# Mutations of a minibinder against a mycobacterial PepSY domain-containing protein

The target was a PepSY domain-containing protein from Mycobacterium, or possibly one domain of it.

Target sequence: MSLDETLREHFAGVSTAEIIRRINRAPDFGYDDEEYELNRRLTEQSLTWKWVRGDSGHQVVEVFNPQTGQPAAFR

Starting binder sequence: PTEEERRIAALSKINTVLHRVLKGFIKRHGIEDDEIQEARVNLPNRHIGASTAEELAEAASEYVAFLESVIDPDEYEELLREGAAQ

Predicted structure:
Amino acid sequence: MSLDETLREHFAGVSTAEIIRRINRAPDFGYDDEEYELNRRLTEQSLTWKWVRGDSGHQVVEVFNPQTGQPAAFR
Amino acid sequence: PTEEERRIAALSKINTVLHRVLKGFIKRHGIEDDEIQEARVNLPNRHIGASTAEELAEAASEYVAFLESVIDPDEYEELLREGAAQ
Repeated sequence: MSLDETLREHFAGVSTAEIIRRINRAPDFGYDDEEYELNRRLTEQSLTWKWVRGDSGHQVVEVFNPQTGQPAAFR
Repeated sequence: PTEEERRIAALSKINTVLHRVLKGFIKRHGIEDDEIQEARVNLPNRHIGASTAEELAEAASEYVAFLESVIDPDEYEELLREGAAQ
């Protein structure tokens, strides 16, 4: 079973917003599996993400469109 | 398992270890460099999308090339040992 298939099965029924919340709550720079799945989902939408400094000084996810360089909505 | 299945499993493990190396490097030095931020997303995507031994080998080669370009050789060997031990 490929990593793609494993991630799809593991995160079935979990929203992208919830995945981001888990990454934002994680110590340091998130969790491996959640980051892999976020990569997978955003790539399907031609989007990407990066760490940015939040109001608390903690690193948080910002989703953006790499073609425009601007923050973007996601599904 | 077939010989091809064993190859795929081994190469998938190699890609996982290389990802651990990158995460270990980031943990030590921070993630302030745009090149590091891009690699953290782009390199795992090659692994996620790979379904053949050839594709996994290509993903691993790209990972190694990047890691060797940004990490001092002695630190890279140390991080490899740590990543493989997990």

All structures and binding outcomes described here were predicted computationally rather than measured.

## 1. I48F

Applied to the starting design, I48F was predicted to disfavor binding. I48, in binder helix 2, had nestled among target L3, D4, L7, Y36 and R40. With phenylalanine there, the binder could not be placed reliably, suggesting that this site suited a branched aliphatic group better than a ring. The starting design remained the parent.

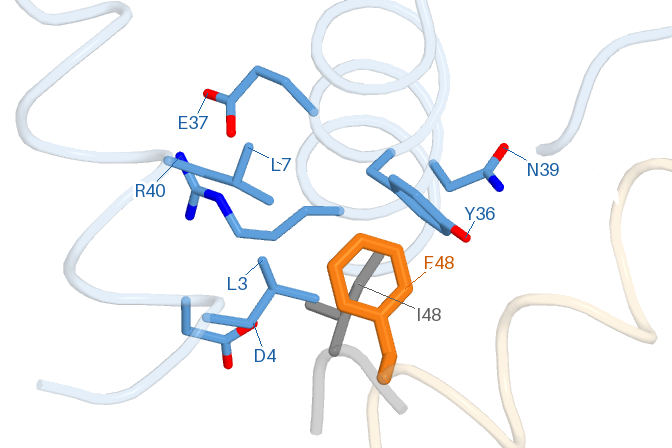
I48F near target L3, D4, L7, Y36 and R40, with the old side chain in gray, the new one in orange and target residues in blue. Each close-up shows one of several predicted models, with close polar atoms joined by dashes; the description keeps to bonds found in a majority of the models.

## 2. R40K/N45Y

Under R40K/N45Y, the modelled interface became weaker. In binder helix 2, R40 had formed a salt bridge with target E35 and lain against W49 and W51, while binder N45 hydrogen-bonded to target T43. The shorter lysine or the bulkier tyrosine may have disturbed these contacts, but the binding mode was uncertain and their effects could not be separated. Neither was kept.

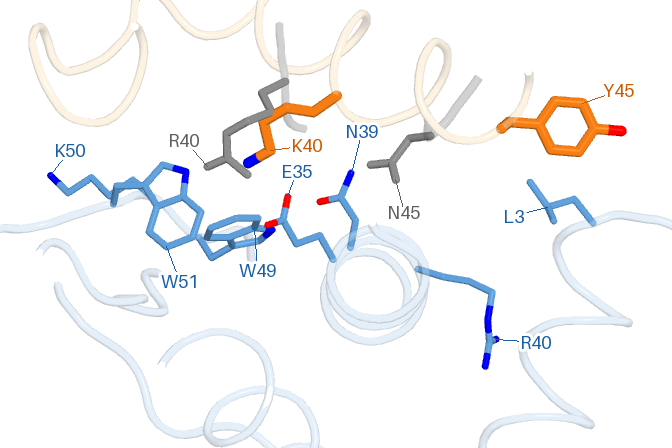
R40K/N45Y with target E35, N39, W49 and W51.

## 3. G30E

The G30E design was predicted to be strongly stabilizing for binding. The glycine, in a binder loop, had made no consistent target contact, whereas glutamate formed a salt bridge with target R53. Binder T16 and R20 also gained packing against target D32, and binder K23 against target F29, so the new charge pair may have helped seat helix 1. This design became the parent.

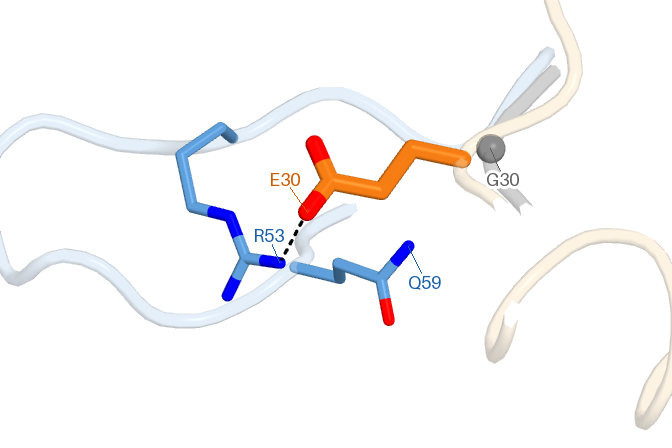
G30E with target R53 and Q59, the old binder superposed on the new pose.

## 4. R20H

In the new parent, R20H was predicted to disfavor binding strongly. R20, in binder helix 1, had formed a salt bridge with target D32. Histidine still touched and hydrogen-bonded to D32, but this shorter, mostly neutral side chain was probably a poor substitute for a full positive charge. Hydrogen bonds from binder K27 to target Q59 and binder H47 to target Y36 also disappeared. Arginine was retained.

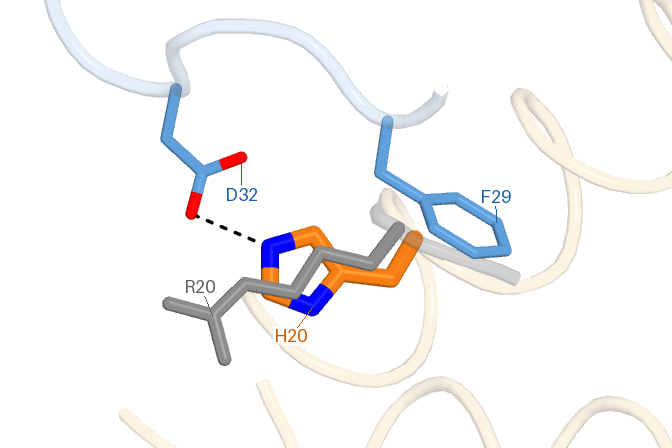
R20H with target F29 and D32.

## 5. K23A

With K23A, the predicted interface weakened. From binder helix 1, K23 had formed salt bridges with target D32 and E35 and a hydrogen bond to the F29 backbone. Alanine only grazed this acidic patch and offered it no complementary charge. Gains elsewhere, including a salt bridge from binder R40 to target E35, apparently did not compensate, and the parent stood.

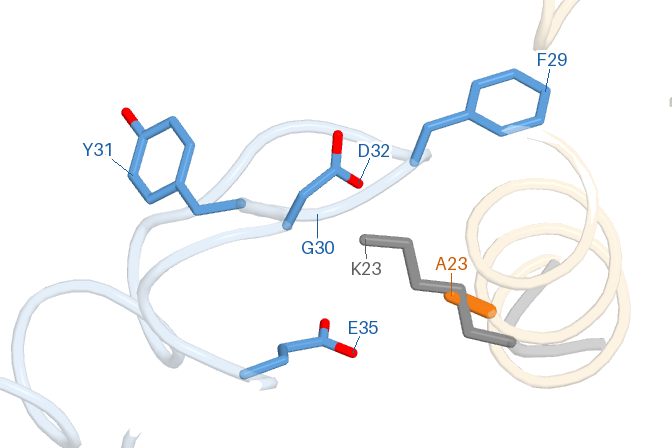
K23A with target F29, D32 and E35.

## 6. Q37F

Q37F was computed to be strongly destabilizing for binding. Q37, in binder helix 2, had only brushed target W49 and K50, yet its replacement left no dependable model of the complex. The loss of such light contacts hardly explained the result, although the rigid ring may have been too bulky here. The mutation was dropped.

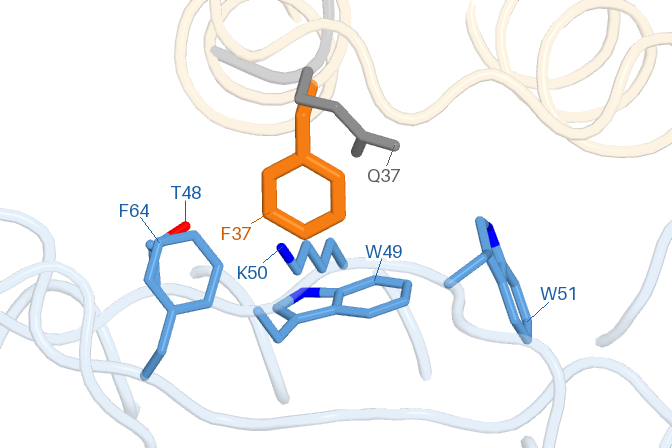
Q37F superposed on the parent's pose, near target W49, K50, W51 and F64.

## 7. H47L

Introduced into the parent, H47L disfavored predicted binding. H47, in binder helix 2, had rested against target L3 and Y36 and hydrogen-bonded to the latter. Leucine preserved the packing, but its nonpolar side chain could not supply the hydrogen bond, which may explain the decline. Histidine was kept.

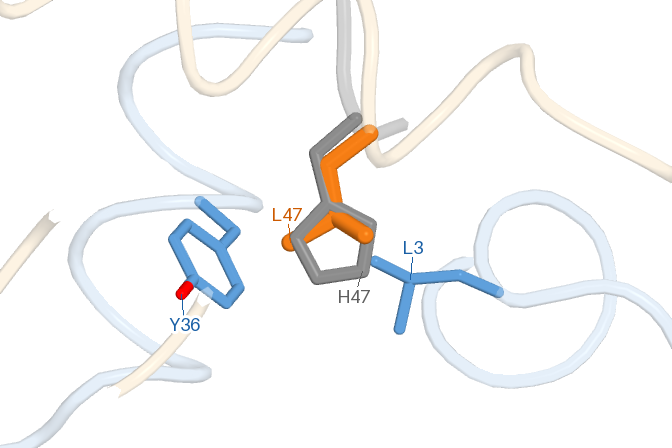
H47L with target L3 and Y36.

## 8. R40Q

Under R40Q, the modelled interface became stronger. Binder R40 had hydrogen-bonded to the backbone of target W49; glutamine kept the packing against W49 and hydrogen-bonded to target W51 instead. Binder Q37 also engaged target K50 and the W51 backbone, although binder K27 lost target Q59. A compact, neutral amide may have fitted better beside the tryptophans. R40Q was carried forward with G30E.

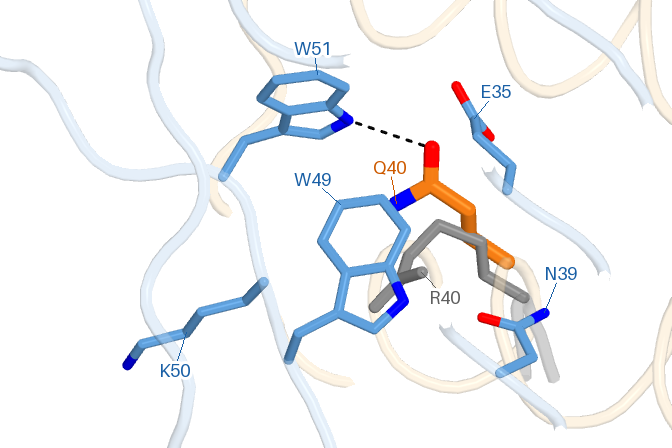
R40Q with target E35, W49 and W51.

## 9. E38R

The E38R design was predicted to be about neutral for binding. Neither side chain at this position in binder helix 2 made a persistent target contact, consistent with the charge reversal mattering little. Binder K23 lost its hydrogen bond to the target Y31 backbone, and binder I48 its contact with target L3, at no evident cost. The parent was unchanged.

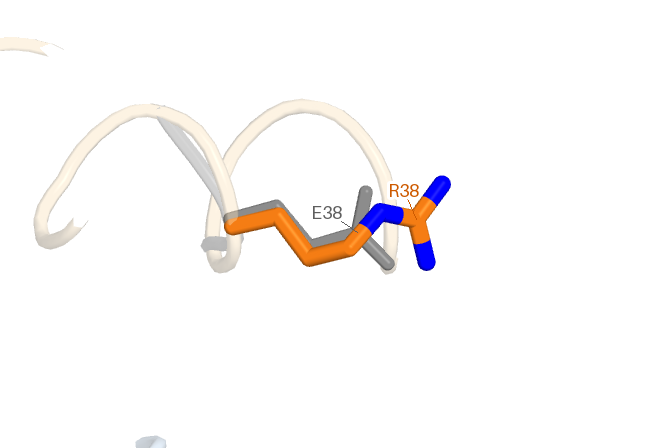
E38R, with no target residue close enough to be drawn.

## 10. R20W/Q40E

Applied together, R20W/Q40E strongly disfavored predicted binding. The binder shifted, and its W20 lay against target F29, where arginine had paired with D32. Binder E40 lost the glutamine's contacts with target W49 and W51. Both mutations made the binder more negative opposite an acidic surface, a plausible penalty that could not be apportioned between them. Both were discarded.

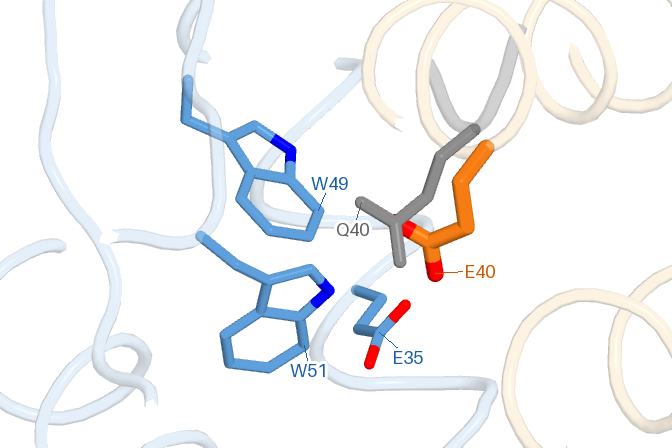
Q40E with target E35, W49 and W51.

## 11. P44W

With P44W, the computed interface became much weaker. P44, in binder helix 2, had sat against target Y36. Tryptophan kept that contact and reached target N39, but binder N45 and H47 lost their respective contacts with target T43 and L3. Despite new salt bridges elsewhere, the large ring seems to have unsettled this stretch of helix. Proline stayed.

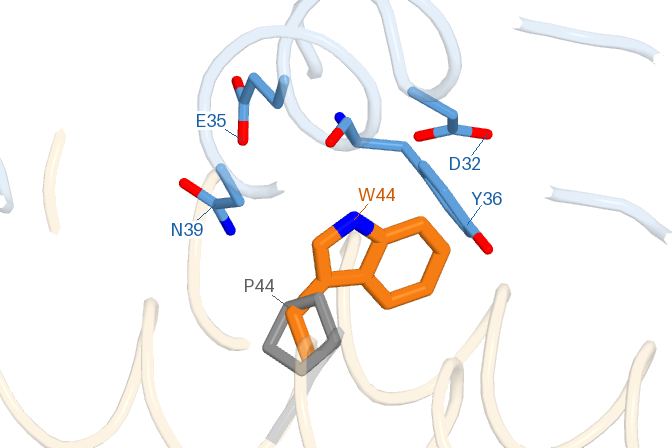
P44W with target D32, E35, Y36 and N39.

## 12. I26K

I26K was predicted to destabilize binding markedly. I26, in binder helix 1, had packed against target W51, and the lysine design could not be positioned with confidence. Placing a charged group where an aliphatic side chain had met an aromatic surface may have carried a desolvation cost. The parent was retained.

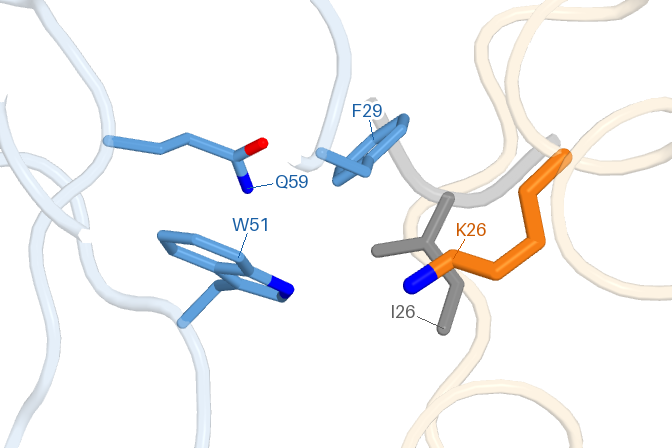
I26K with target F29, W51 and Q59.

## 13. V41F/L79I

Applied to the parent, V41F/L79I was predicted to disfavor binding strongly. V41, in binder helix 2, had contacted target N39 and W49, and L79, in binder helix 4, had contacted target F29. The binder now docked differently, with F41 against target W51, V52, R53 and Q59, and binder I79 disengaged. The phenylalanine may have been too large for the original site, but neither mutation was examined alone. Neither was adopted.

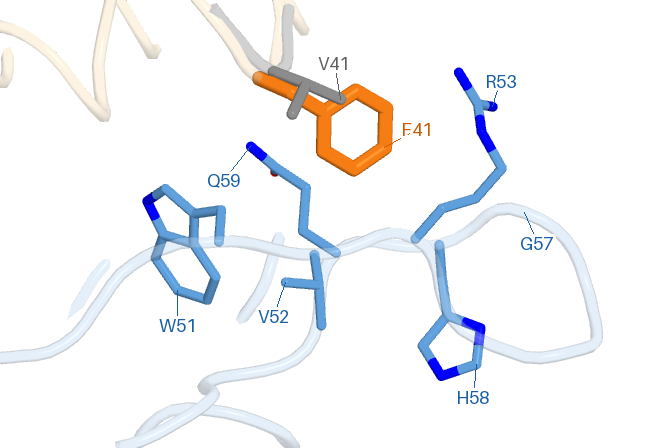
V41F with target W51, V52, R53 and Q59, the old binder superposed on the new pose.

## 14. I48F

Under I48F, now in the G30E/R40Q parent, the predicted interface again became weaker. Phenylalanine retained target L3, D4 and L7 but exchanged target Y36 for target R40, and binder H47 lost its contact with target L3. As in design 1, shape appeared to matter beyond hydrophobicity, and isoleucine was kept.

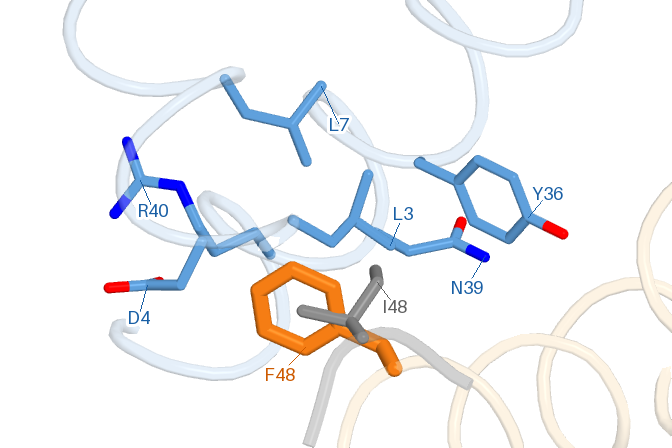
I48F with target L3, D4, L7, Y36 and R40.

## 15. H19Y

The H19Y design was computed to be stabilizing for binding. H19, in binder helix 1, had hydrogen-bonded to target E35 and touched Y36. Tyrosine preserved both interactions and added packing against target D32 and E35. This broader coverage probably outweighed losses elsewhere, including the contacts of binder T16 with target D32 and binder I26 with target W51. H19Y joined the parent.

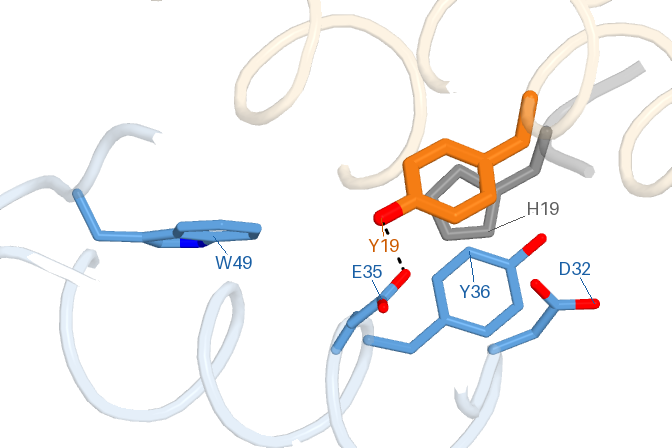
H19Y with target D32, E35, Y36 and W49.

## 16. Q37V/E38R

Added to that parent, Q37V/E38R favored predicted binding. Binder Q37 had contacted target K50 and hydrogen-bonded to the W51 backbone, whereas valine made a hydrophobic contact with target F64. Binder R38 only skimmed target P66, and binder V41 lost target W49. The neutral result for E38R alone pointed toward valine as the contributor, though only tentatively, since that parent had differed. Both mutations were carried forward.

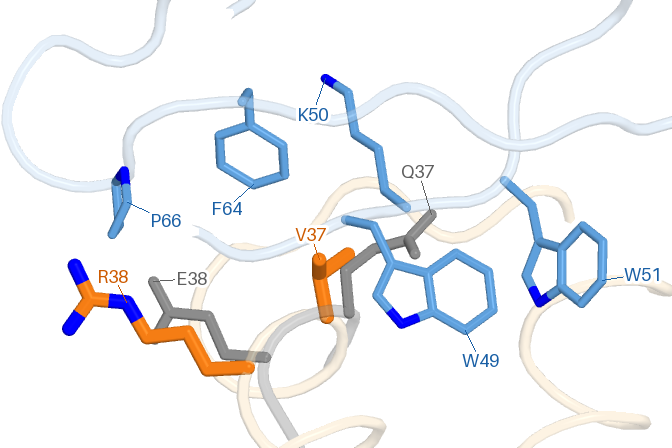
Q37V/E38R with target K50, W51, F64 and P66.

## 17. E30P

With E30P, the modelled interface weakened. Binder E30 had packed against target R53 and formed a salt bridge with it, while proline made only glancing contact with target R53 and Q59. Binder R20, K23 and K27 also lost contacts. Together with design 3, this suggested that the charge pair helped anchor the loop and adjoining helix. Glutamate was retained.

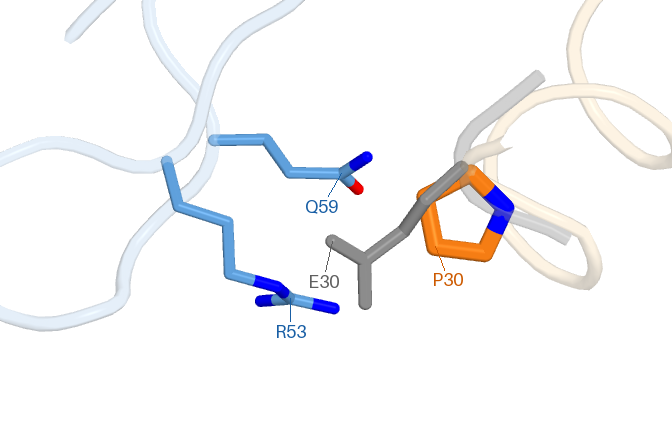
E30P with target R53 and Q59.

## 18. P44W/I48W

P44W/I48W was predicted to be highly destabilizing for binding. Binder P44 and I48 had both touched target Y36, and I48 had also met target L3, D4, L7 and R40, with a main-chain hydrogen bond to D4. No reliable binding mode emerged with the tryptophans. Crowding seemed likely, given the earlier aromatic substitutions at each position, but the share due to I48W was unknown. The parent stood.

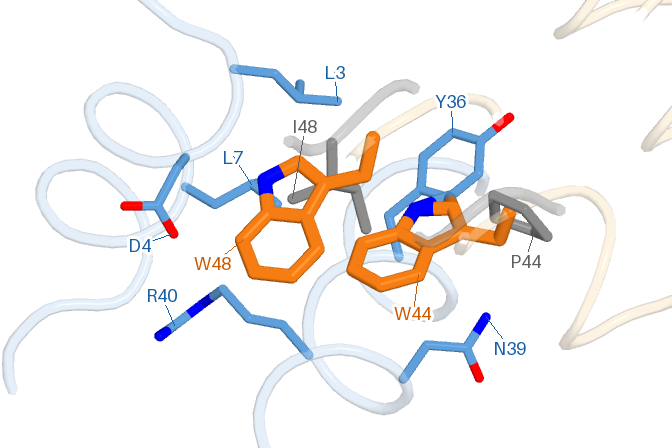
P44W/I48W with target L3, D4, L7, Y36, N39 and R40.

## 19. P44F

In the same parent, P44F strongly disfavored predicted binding. Phenylalanine touched target E35 and N39 as well as the proline's partner, Y36. However, binder Q40 lost target W49 and W51, and binder V41 lost target N39. As with tryptophan, a larger side chain appeared to gain contacts at the expense of its helix neighbors. The mutation was not kept.

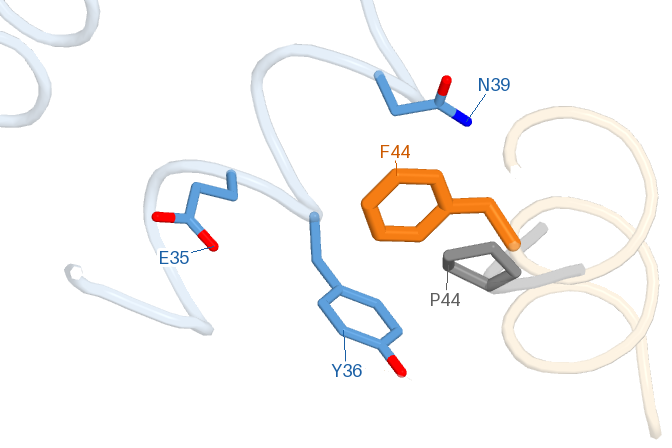
P44F with target E35, Y36 and N39.

## Final design and what the predictions favored

The best design overall was design 16, which carried H19Y/G30E/Q37V/E38R/R40Q. It was predicted to bind far better than the starting design, and its interface was modelled with confidence.

Final binder sequence: PTEEERRIAALSKINTVLYRVLKGFIKRHEIEDDEIVRAQVNLPNRHIGASTAEELAEAASEYVAFLESVIDPDEYEELLREGAAQ

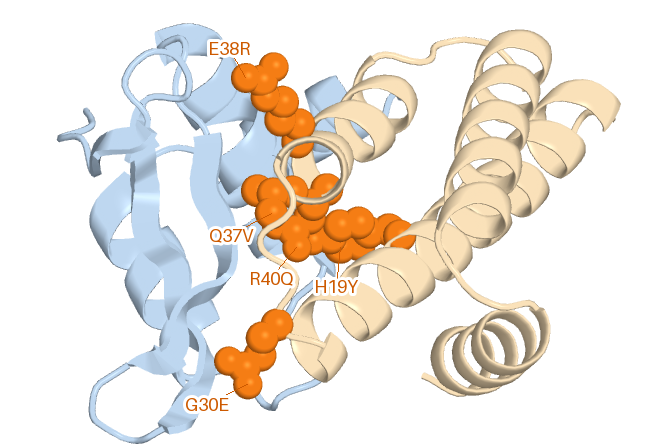
The final complex, with the target in pale blue, the binder in pale orange and side chains that differ from the start as orange spheres.

The predictions favored charge complementarity along binder helix 1 and the following loop. Basic R20 paired with target D32, basic K23 with target D32 and E35, and acidic E30 with target R53. Every design that replaced one of these charged binder residues fared worse. At binder position 19, tyrosine was preferred to histidine, apparently because it covered more of the acidic patch while still hydrogen-bonding to target E35.

Along binder helix 2, the predictions favored modestly sized side chains: a neutral amide at position 40 beside target W49 and W51, proline at 44 against target Y36, and isoleucine at 48 among target L3, L7 and Y36. Histidine was preferred to leucine at 47. Valine at 37 near target F64, valine at 41 near target N39 and asparagine at 45 near target T43 also contributed contacts, although the evidence for them came from paired mutations.

The predictions argued against large aromatic side chains at binder positions 37, 44 and 48, and possibly at 41 and 45, and against lysine in place of the hydrophobic residue at 26. Along helix 2, extra bulk brought no predicted benefit even where it added contacts of its own.